Student: The nanobody covers a patch of helix, strand and loop on a bacterial FeS cluster biogenesis domain-containing protein.

The target sequence is: MVTITSKAASELRDIAAGENRQIVSLRIAAVRTHCMGGRGYTYRVEFEDSPAANDEISEHNGIKVYVDPASARYLKGAELDYIEALAETGFKINNPNVIAKCPCGHHDIFE

The starting binder is: QVQLVESGGGLVQAGGSLRLSCVVSGSVDSILRMGWYRQAPGKQRELVAAIGSEGGTRYVDSVKGRFTISKDNAKKTVYLQMNSLKPEDTADYFCNLLPSLSTPNSVWGQGTQVTVSS

Predicted starting complex, target first:
Amino acid sequence: MVTITSKAASELRDIAAGENRQIVSLRIAAVRTHCMGGRGYTYRVEFEDSPAANDEISEHNGIKVYVDPASARYLKGAELDYIEALAETGFKINNPNVIAKCPCGHHDIFE
Amino acid sequence: QVQLVESGGGLVQAGGSLRLSCVVSGSVDSILRMGWYRQAPGKQRELVAAIGSEGGTRYVDSVKGRFTISKDNAKKTVYLQMNSLKPEDTADYFCNLLPSLSTPNSVWGQGTQVTVSS
């Protein structure tokens, strides 16, 4: 399943508090792009209060995560982290299922 | 494409005040959080204050009670009111915009220098 680092969980709770959310719940999806004829994927991370039917549901560090069946195989063992580096700040998915990047450098390829 | 332009930095005596402004220009689909970060020479950039889309605020402990973050949605501007300034507050101050949870593609301004003399 998808895990959430302590740093990411802390940041999510801070953001959720500013949005008046008591329970922090996320949908995480692997989303096809046009890169490599549809072989390149990006991620969507959004607050979502309720699971859909057949979601894989997990909870890590007090954060519930909903993953639809189509995304689940691509996200197995993935980790949501929060990065605070000079070049890059924000939420990032660290995904062990990635075998390559698209030539554009922005999209993940699974096989 | 979105850009952030900071202003309001300068040299000030300890105990003084400054007000920083950060103007958001260009097109942005959403703003989840805006914040002020600072970086002193030889140190890593650290969060100073943040303000969420619903107005919730957060401060690092060292500035609580002295600094106030605010926003004006009509002007697309975020402010940092800095009172009771200390030499330890000397740093480059950077505005940051976090548009969503989906990617680490936050936007940074170029920074504005704040120097507090003792």

What holds them together?

Tutor: Structures and outcomes here are all predictions, with no measured affinities behind them. Numbering runs sequentially along each chain, without an antibody scheme. In CDR3, binder L101 nestles among target L12, V45, E46, F47 and F91, while S102 hydrogen-bonds to target V45's backbone. Binder R33 and R58 form salt bridges with target E11 and D14, respectively.

Student: Each step makes binder swaps in the parent sequence, the best so far. What about R to N at position 33 and P to L at 104?

Tutor: The pair is computed to be strongly unfavorable, with no reliable pose. In CDR1, R33 bridges to target E11 and hydrogen-bonds to Y82; short, neutral asparagine cannot make that bridge. P104's rigid ring rests against target E88, G90, F91 and K92. Either loss could matter.

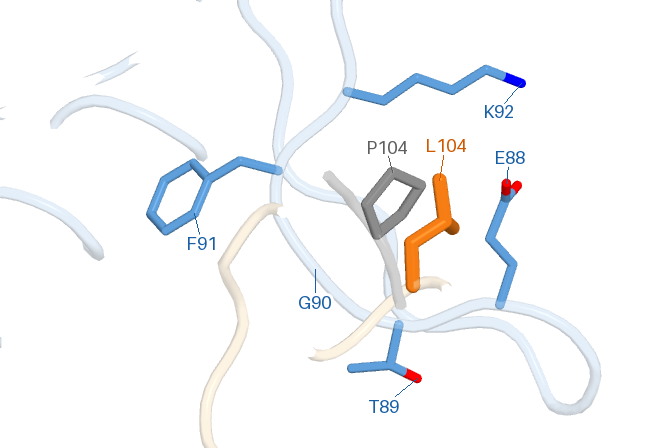
P to L at 104, overlaid on the parent's pose near target E88 to K92, with the old side chain gray, the new orange and target residues blue. Here and below, any dashes link polar atoms that lie close in one sampled model; the discussion ignores those that don't recur across predictions.

Student: L to F at position 32 and N to D at 105?

Tutor: The modelled interaction gets much weaker, and placement becomes uncertain. L32 lies against target I15, where a ring may fit poorly. N105 only grazes target T89, but aspartate could bring negative charge near E88.

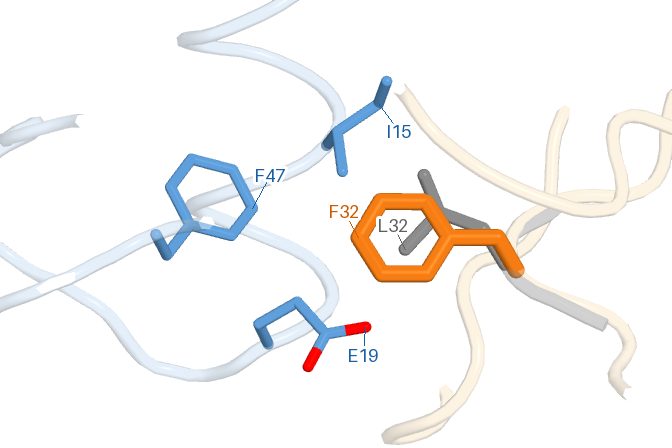
L to F at 32, with target I15, E19 and F47.

Student: G to D at position 56 and S to T at 102?

Tutor: This is expected to be a far weaker binder, without a dependable pose. G56 skims target G18, perhaps leaving little room. Threonine keeps serine's hydroxyl, but its methyl might crowd the bond to target V45.

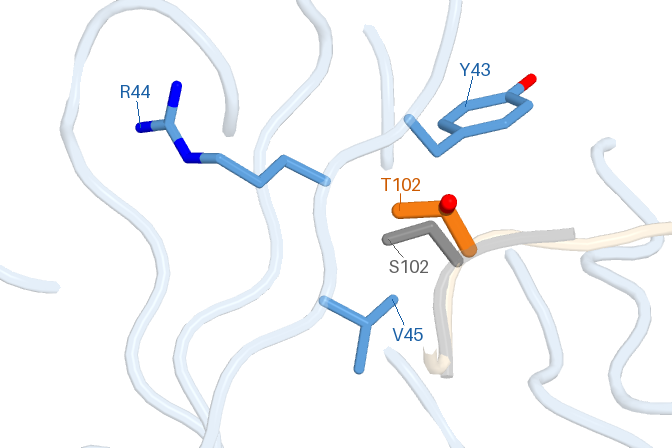
S to T at 102, with target Y43, R44 and V45.

Student: R to Y at position 58 and S to M at 102?

Tutor: Together they are computed to be unfavorable, and the pose is unresolved. Tyrosine lacks the charge that pairs with target D14, and methionine lacks serine's hydroxyl.

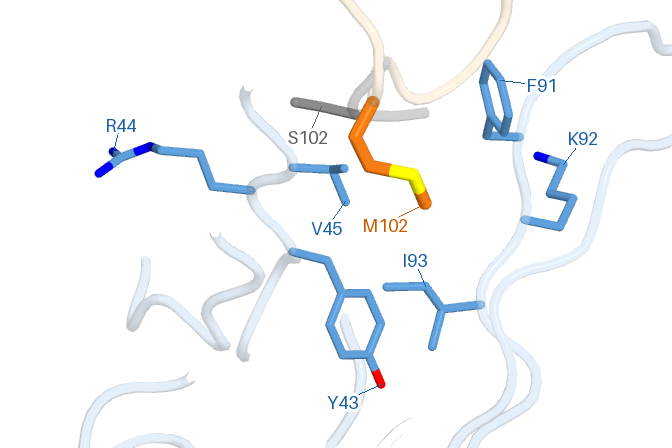
S to M at 102, with target Y43 to V45 and F91 to I93.

Student: L to Q at position 98 and L to M at 101?

Tutor: The modelled interaction is essentially unchanged, so the parent stays. Flexible, nonpolar M101 keeps leucine's packing except against target L12. L98 makes only glancing contacts, whereas Q98 touches and hydrogen-bonds to target Y82. Gain and loss may cancel.

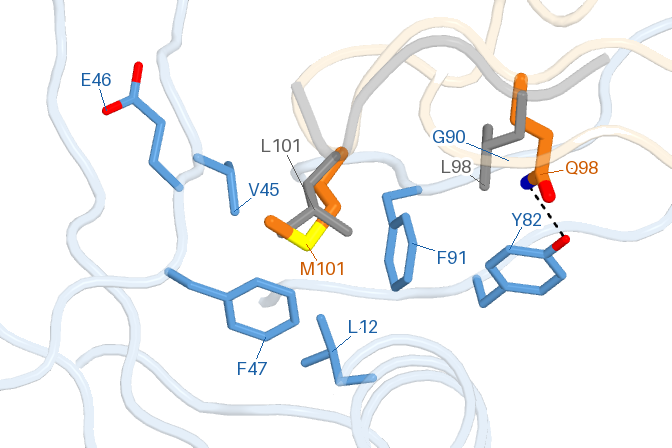
L to Q at 98 and L to M at 101, with target L12, V45, F47, Y82 and F91.

Student: T to S at position 103 and N to S at 105?

Tutor: We get an expected stronger binder, which becomes the parent. Position 103 still brushes target F91, though no longer G90, and 105 still brushes T89. Such faint contacts don't explain the gain.

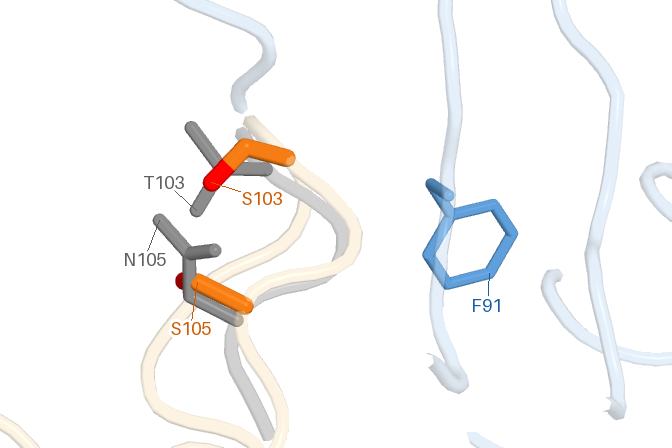
T to S at 103 and N to S at 105, with target F91.

Student: E to H at position 54 and S to F at 102?

Tutor: These are computed to be highly unfavorable, leaving no trustworthy pose. E54 leans on target E19, and its contribution is unclear. Phenylalanine replaces the small hydrogen-bonding group beside target V45 with a bulky ring.

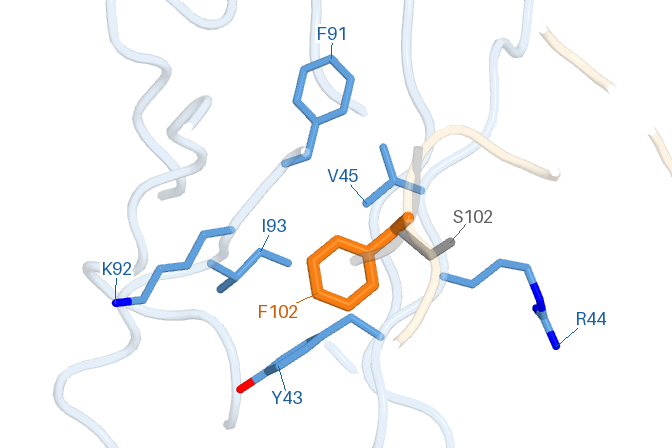
S to F at 102, with target Y43 to V45 and F91 to I93.

Student: G to P at position 56 and S to Y at 106?

Tutor: The modelled interaction gets weaker. Proline, lacking a backbone NH, trades glycine's hydrogen bond with target G18 for packing. Y106 reaches target Y82, T89 and G90, where serine only grazes T89. Despite other new contacts, binder R33 loses target Y82 and P104 loses E88 and G90, suggesting that neighbours are displaced.

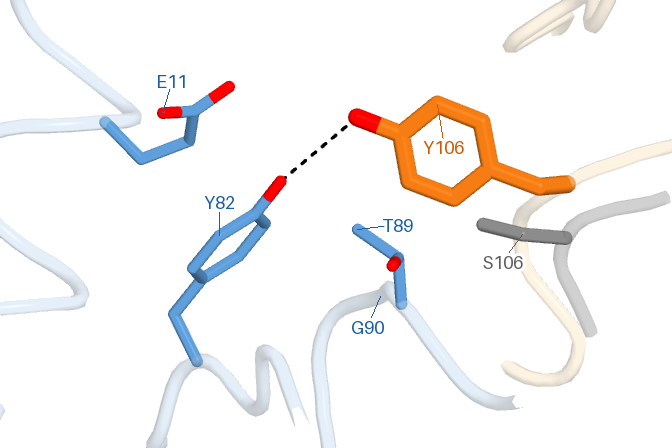
S to Y at 106, with target E11, Y82, T89 and G90.

Student: R to I at position 58 and L to F at 101?

Tutor: A much weaker binder is expected. I58 still touches target D14 but forfeits the parent's salt bridges to E11 and D14. F101 gains target I15 and loses E46, while S102's hydrogen bond disappears. The ring may shift the loop.

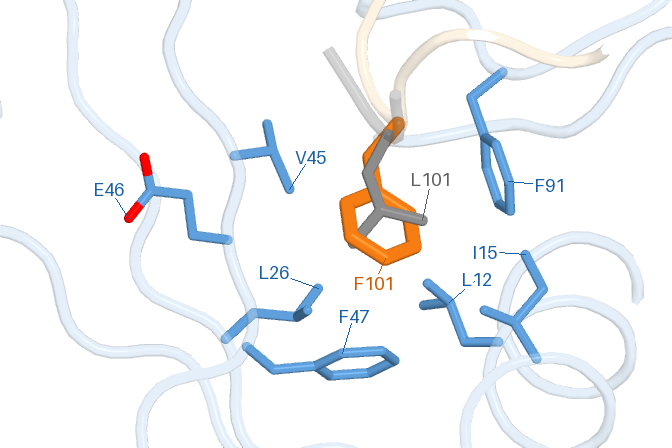
L to F at 101, with target L12, I15, V45, F47 and F91.

Student: L to A at position 32 and S to I at 102?

Tutor: That combination is computed to be very unfavorable, with no settled pose. Alanine offers target I15 less nonpolar surface, and isoleucine's side chain cannot hydrogen-bond to target V45.

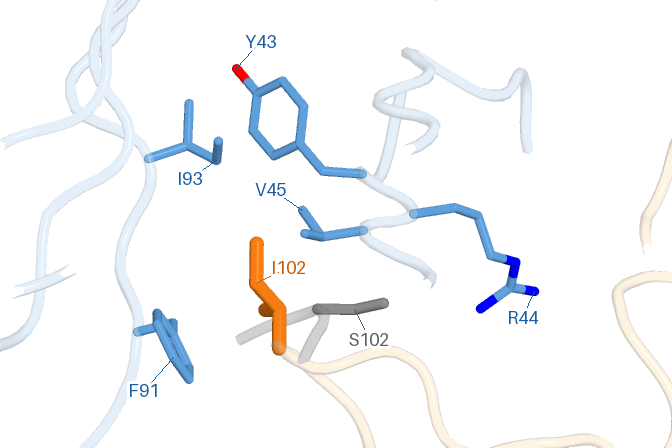
S to I at 102, with target Y43 to V45, F91 and I93.

Student: S to V at position 102 and P to N at 104?

Tutor: The modelled interaction weakens sharply. V102 loses the bond to target V45 and merely skims that strand and F91. N104 replaces proline's snug packing with light touches on target T89 to F91. Both anchors appear loosened.

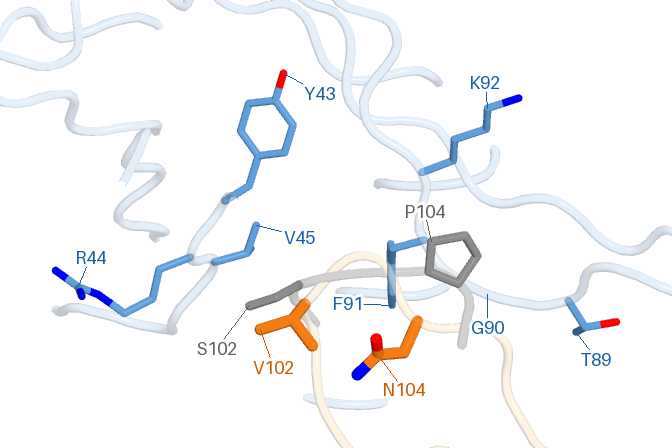
S to V at 102 and P to N at 104, with target Y43 to V45 and T89 to K92.

Student: S to N at position 105 and S to G at 106?

Tutor: This step is computed to be favorable and is carried forward. Both positions go from grazing target T89 to backbone hydrogen bonds with it, and framework W108 bonds to it too. Glycine's flexibility may let the backbones align, though the restored asparagine could contribute.

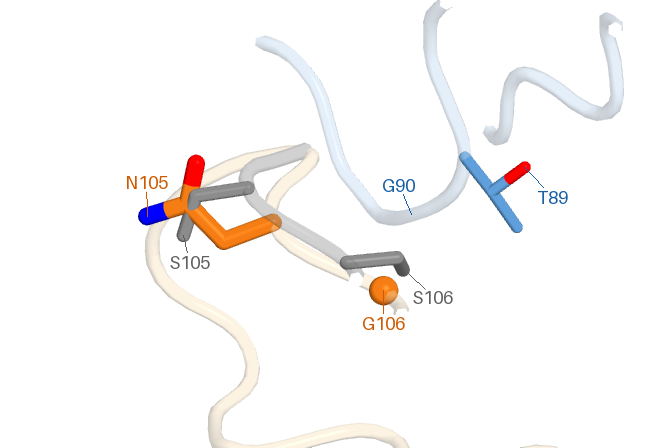
S to N at 105 and S to G at 106, with target T89 and G90.

Student: L to F at position 98 and L to V at 101?

Tutor: Expect a far weaker binder, with uncertain placement. L98 now sits against target I15 and F91, where phenylalanine might be cramped. Valine may be too short for L101's hydrophobic pocket.

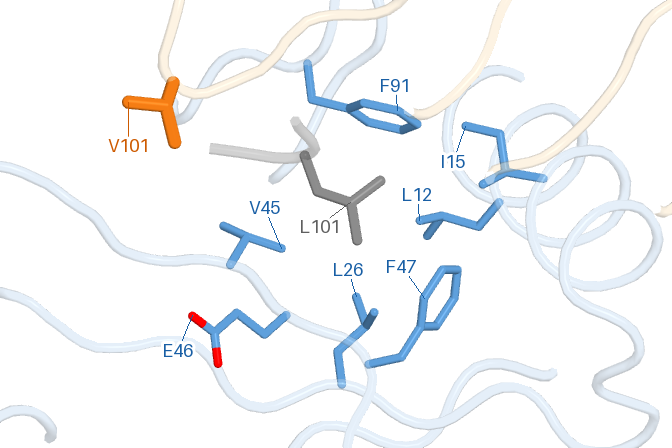
L to V at 101, overlaid on the parent's pose, with target L12, V45, F47 and F91.

Student: R to K at position 58 and S to D at 100?

Tutor: The modelled interaction gets stronger, giving a new parent. Lysine preserves the packing and salt bridge with target D14, and D100, like serine, hardly meets target F91. Binder S102 gains packing against target R44, but neither swap clearly accounts for the improvement.

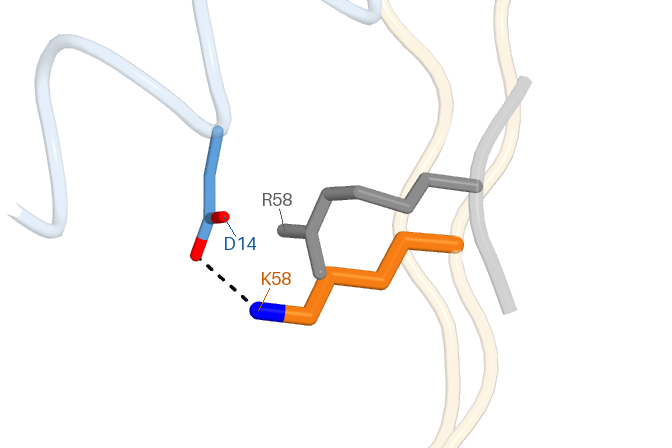
R to K at 58, with target D14.

Student: L to V at position 101 and P to G at 104?

Tutor: Those are computed to be heavily unfavorable, and no convincing pose emerges. Both shrink side chains that press on target F91, and glycine probably loosens the loop.

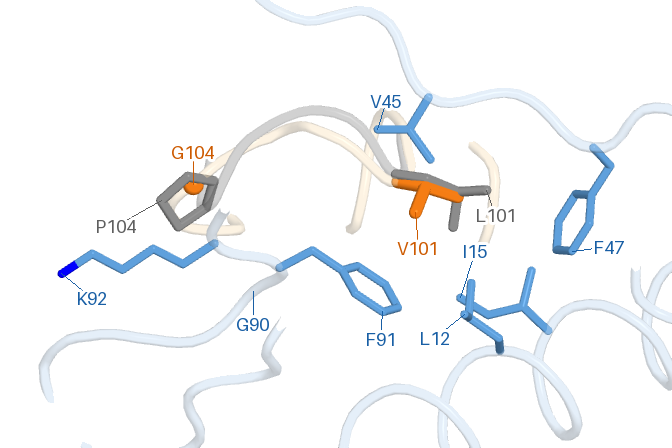
L to V at 101 and P to G at 104, with target L12, V45, F47 and G90 to K92.

Student: K to R at position 58 and S to E at 103?

Tutor: The result is expected to be a much weaker binder. R58 keeps the bridge to target D14, and E103 still brushes F91, while binder S102 loses target R44. Earlier parents carry arginine, so glutamate is the likelier cause, but the contacts explain little.

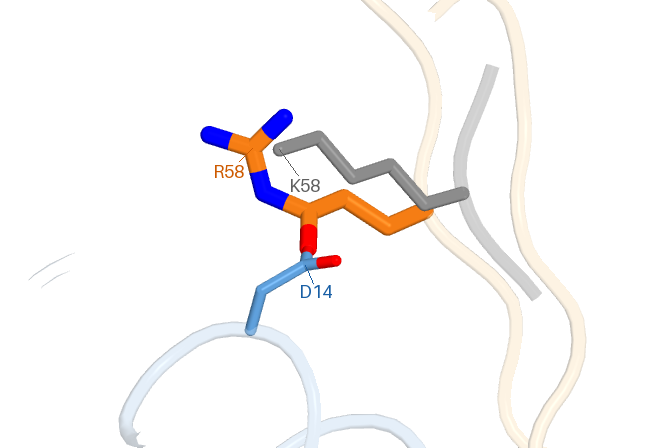
K to R at 58, with target D14.

Student: G to R at position 55 and S to L at 102?

Tutor: The modelled interaction becomes far weaker, with no credible pose. Arginine adds bulk where glycine skims target G18, and leucine removes the hydroxyl facing target V45.

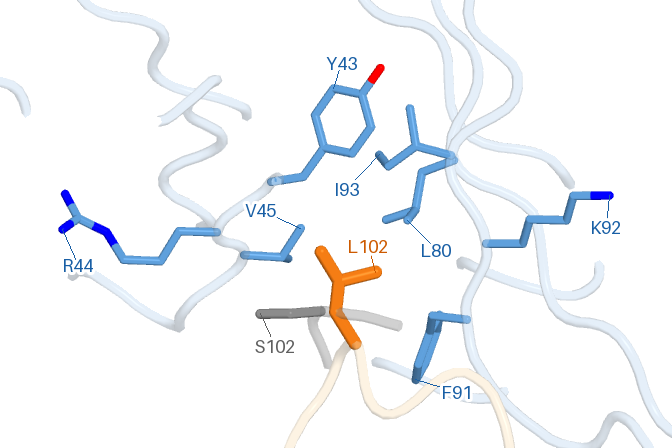
S to L at 102, with target Y43 to V45, L80 and F91 to I93.

Student: S to T at position 53 and G to L at 106?

Tutor: This is computed to be strongly unfavorable. T53 loses serine's hydrogen bond to target E19, and L106 exchanges the backbone bond with T89 for packing on E88. Binder Y37, S102 and P104 also lose contacts while K58 and W108 gain some, suggesting a shifted fit.

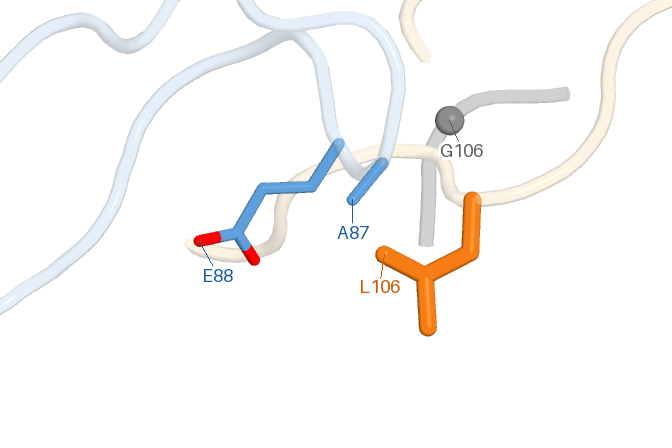
G to L at 106, with the parent overlaid on the new pose near target A87 and E88.

Student: Which design comes out best?

Tutor: It carries K58, D100, S103 and G106, has a confidently modelled interface, and is expected to be a far stronger binder than the start.

Its sequence is: QVQLVESGGGLVQAGGSLRLSCVVSGSVDSILRMGWYRQAPGKQRELVAAIGSEGGTKYVDSVKGRFTISKDNAKKTVYLQMNSLKPEDTADYFCNLLPDLSSPNGVWGQGTQVTVSS

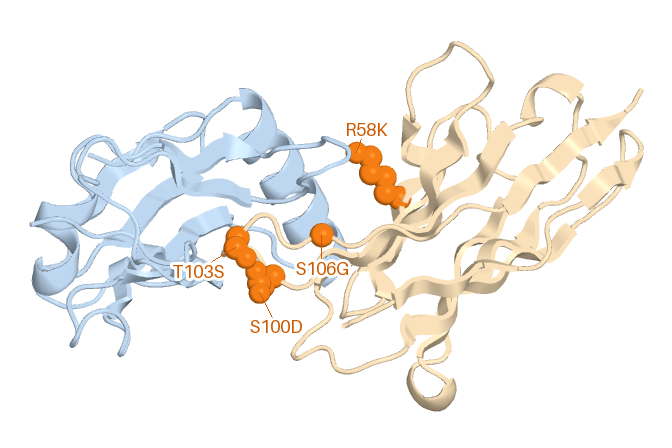
The final complex, with the target pale blue, the binder pale orange and side chains differing from the start as orange spheres.

Student: So what does this target want?

Tutor: Swaps come in pairs, so individual preferences are inferred. The predictions favor leucine at binder 101, filling the pocket of target L12, V45, F47 and F91, with methionine possibly tolerated. They favor serine at 102 for target V45's backbone, proline at 104 against F91, and glycine at 106, whose backbone joins N105 in bonding to T89.

Along the target's helix, they favor positive side chains at binder 33 and 58 for E11 and D14, leucine at 32 for I15, serine at 53 for E19, and glycine at 56 for G18.

They argue against losing those charges, shortening 101 or putting a ring there, replacing P104, enlarging 56 or 106, and, most consistently, putting anything larger than serine at 102.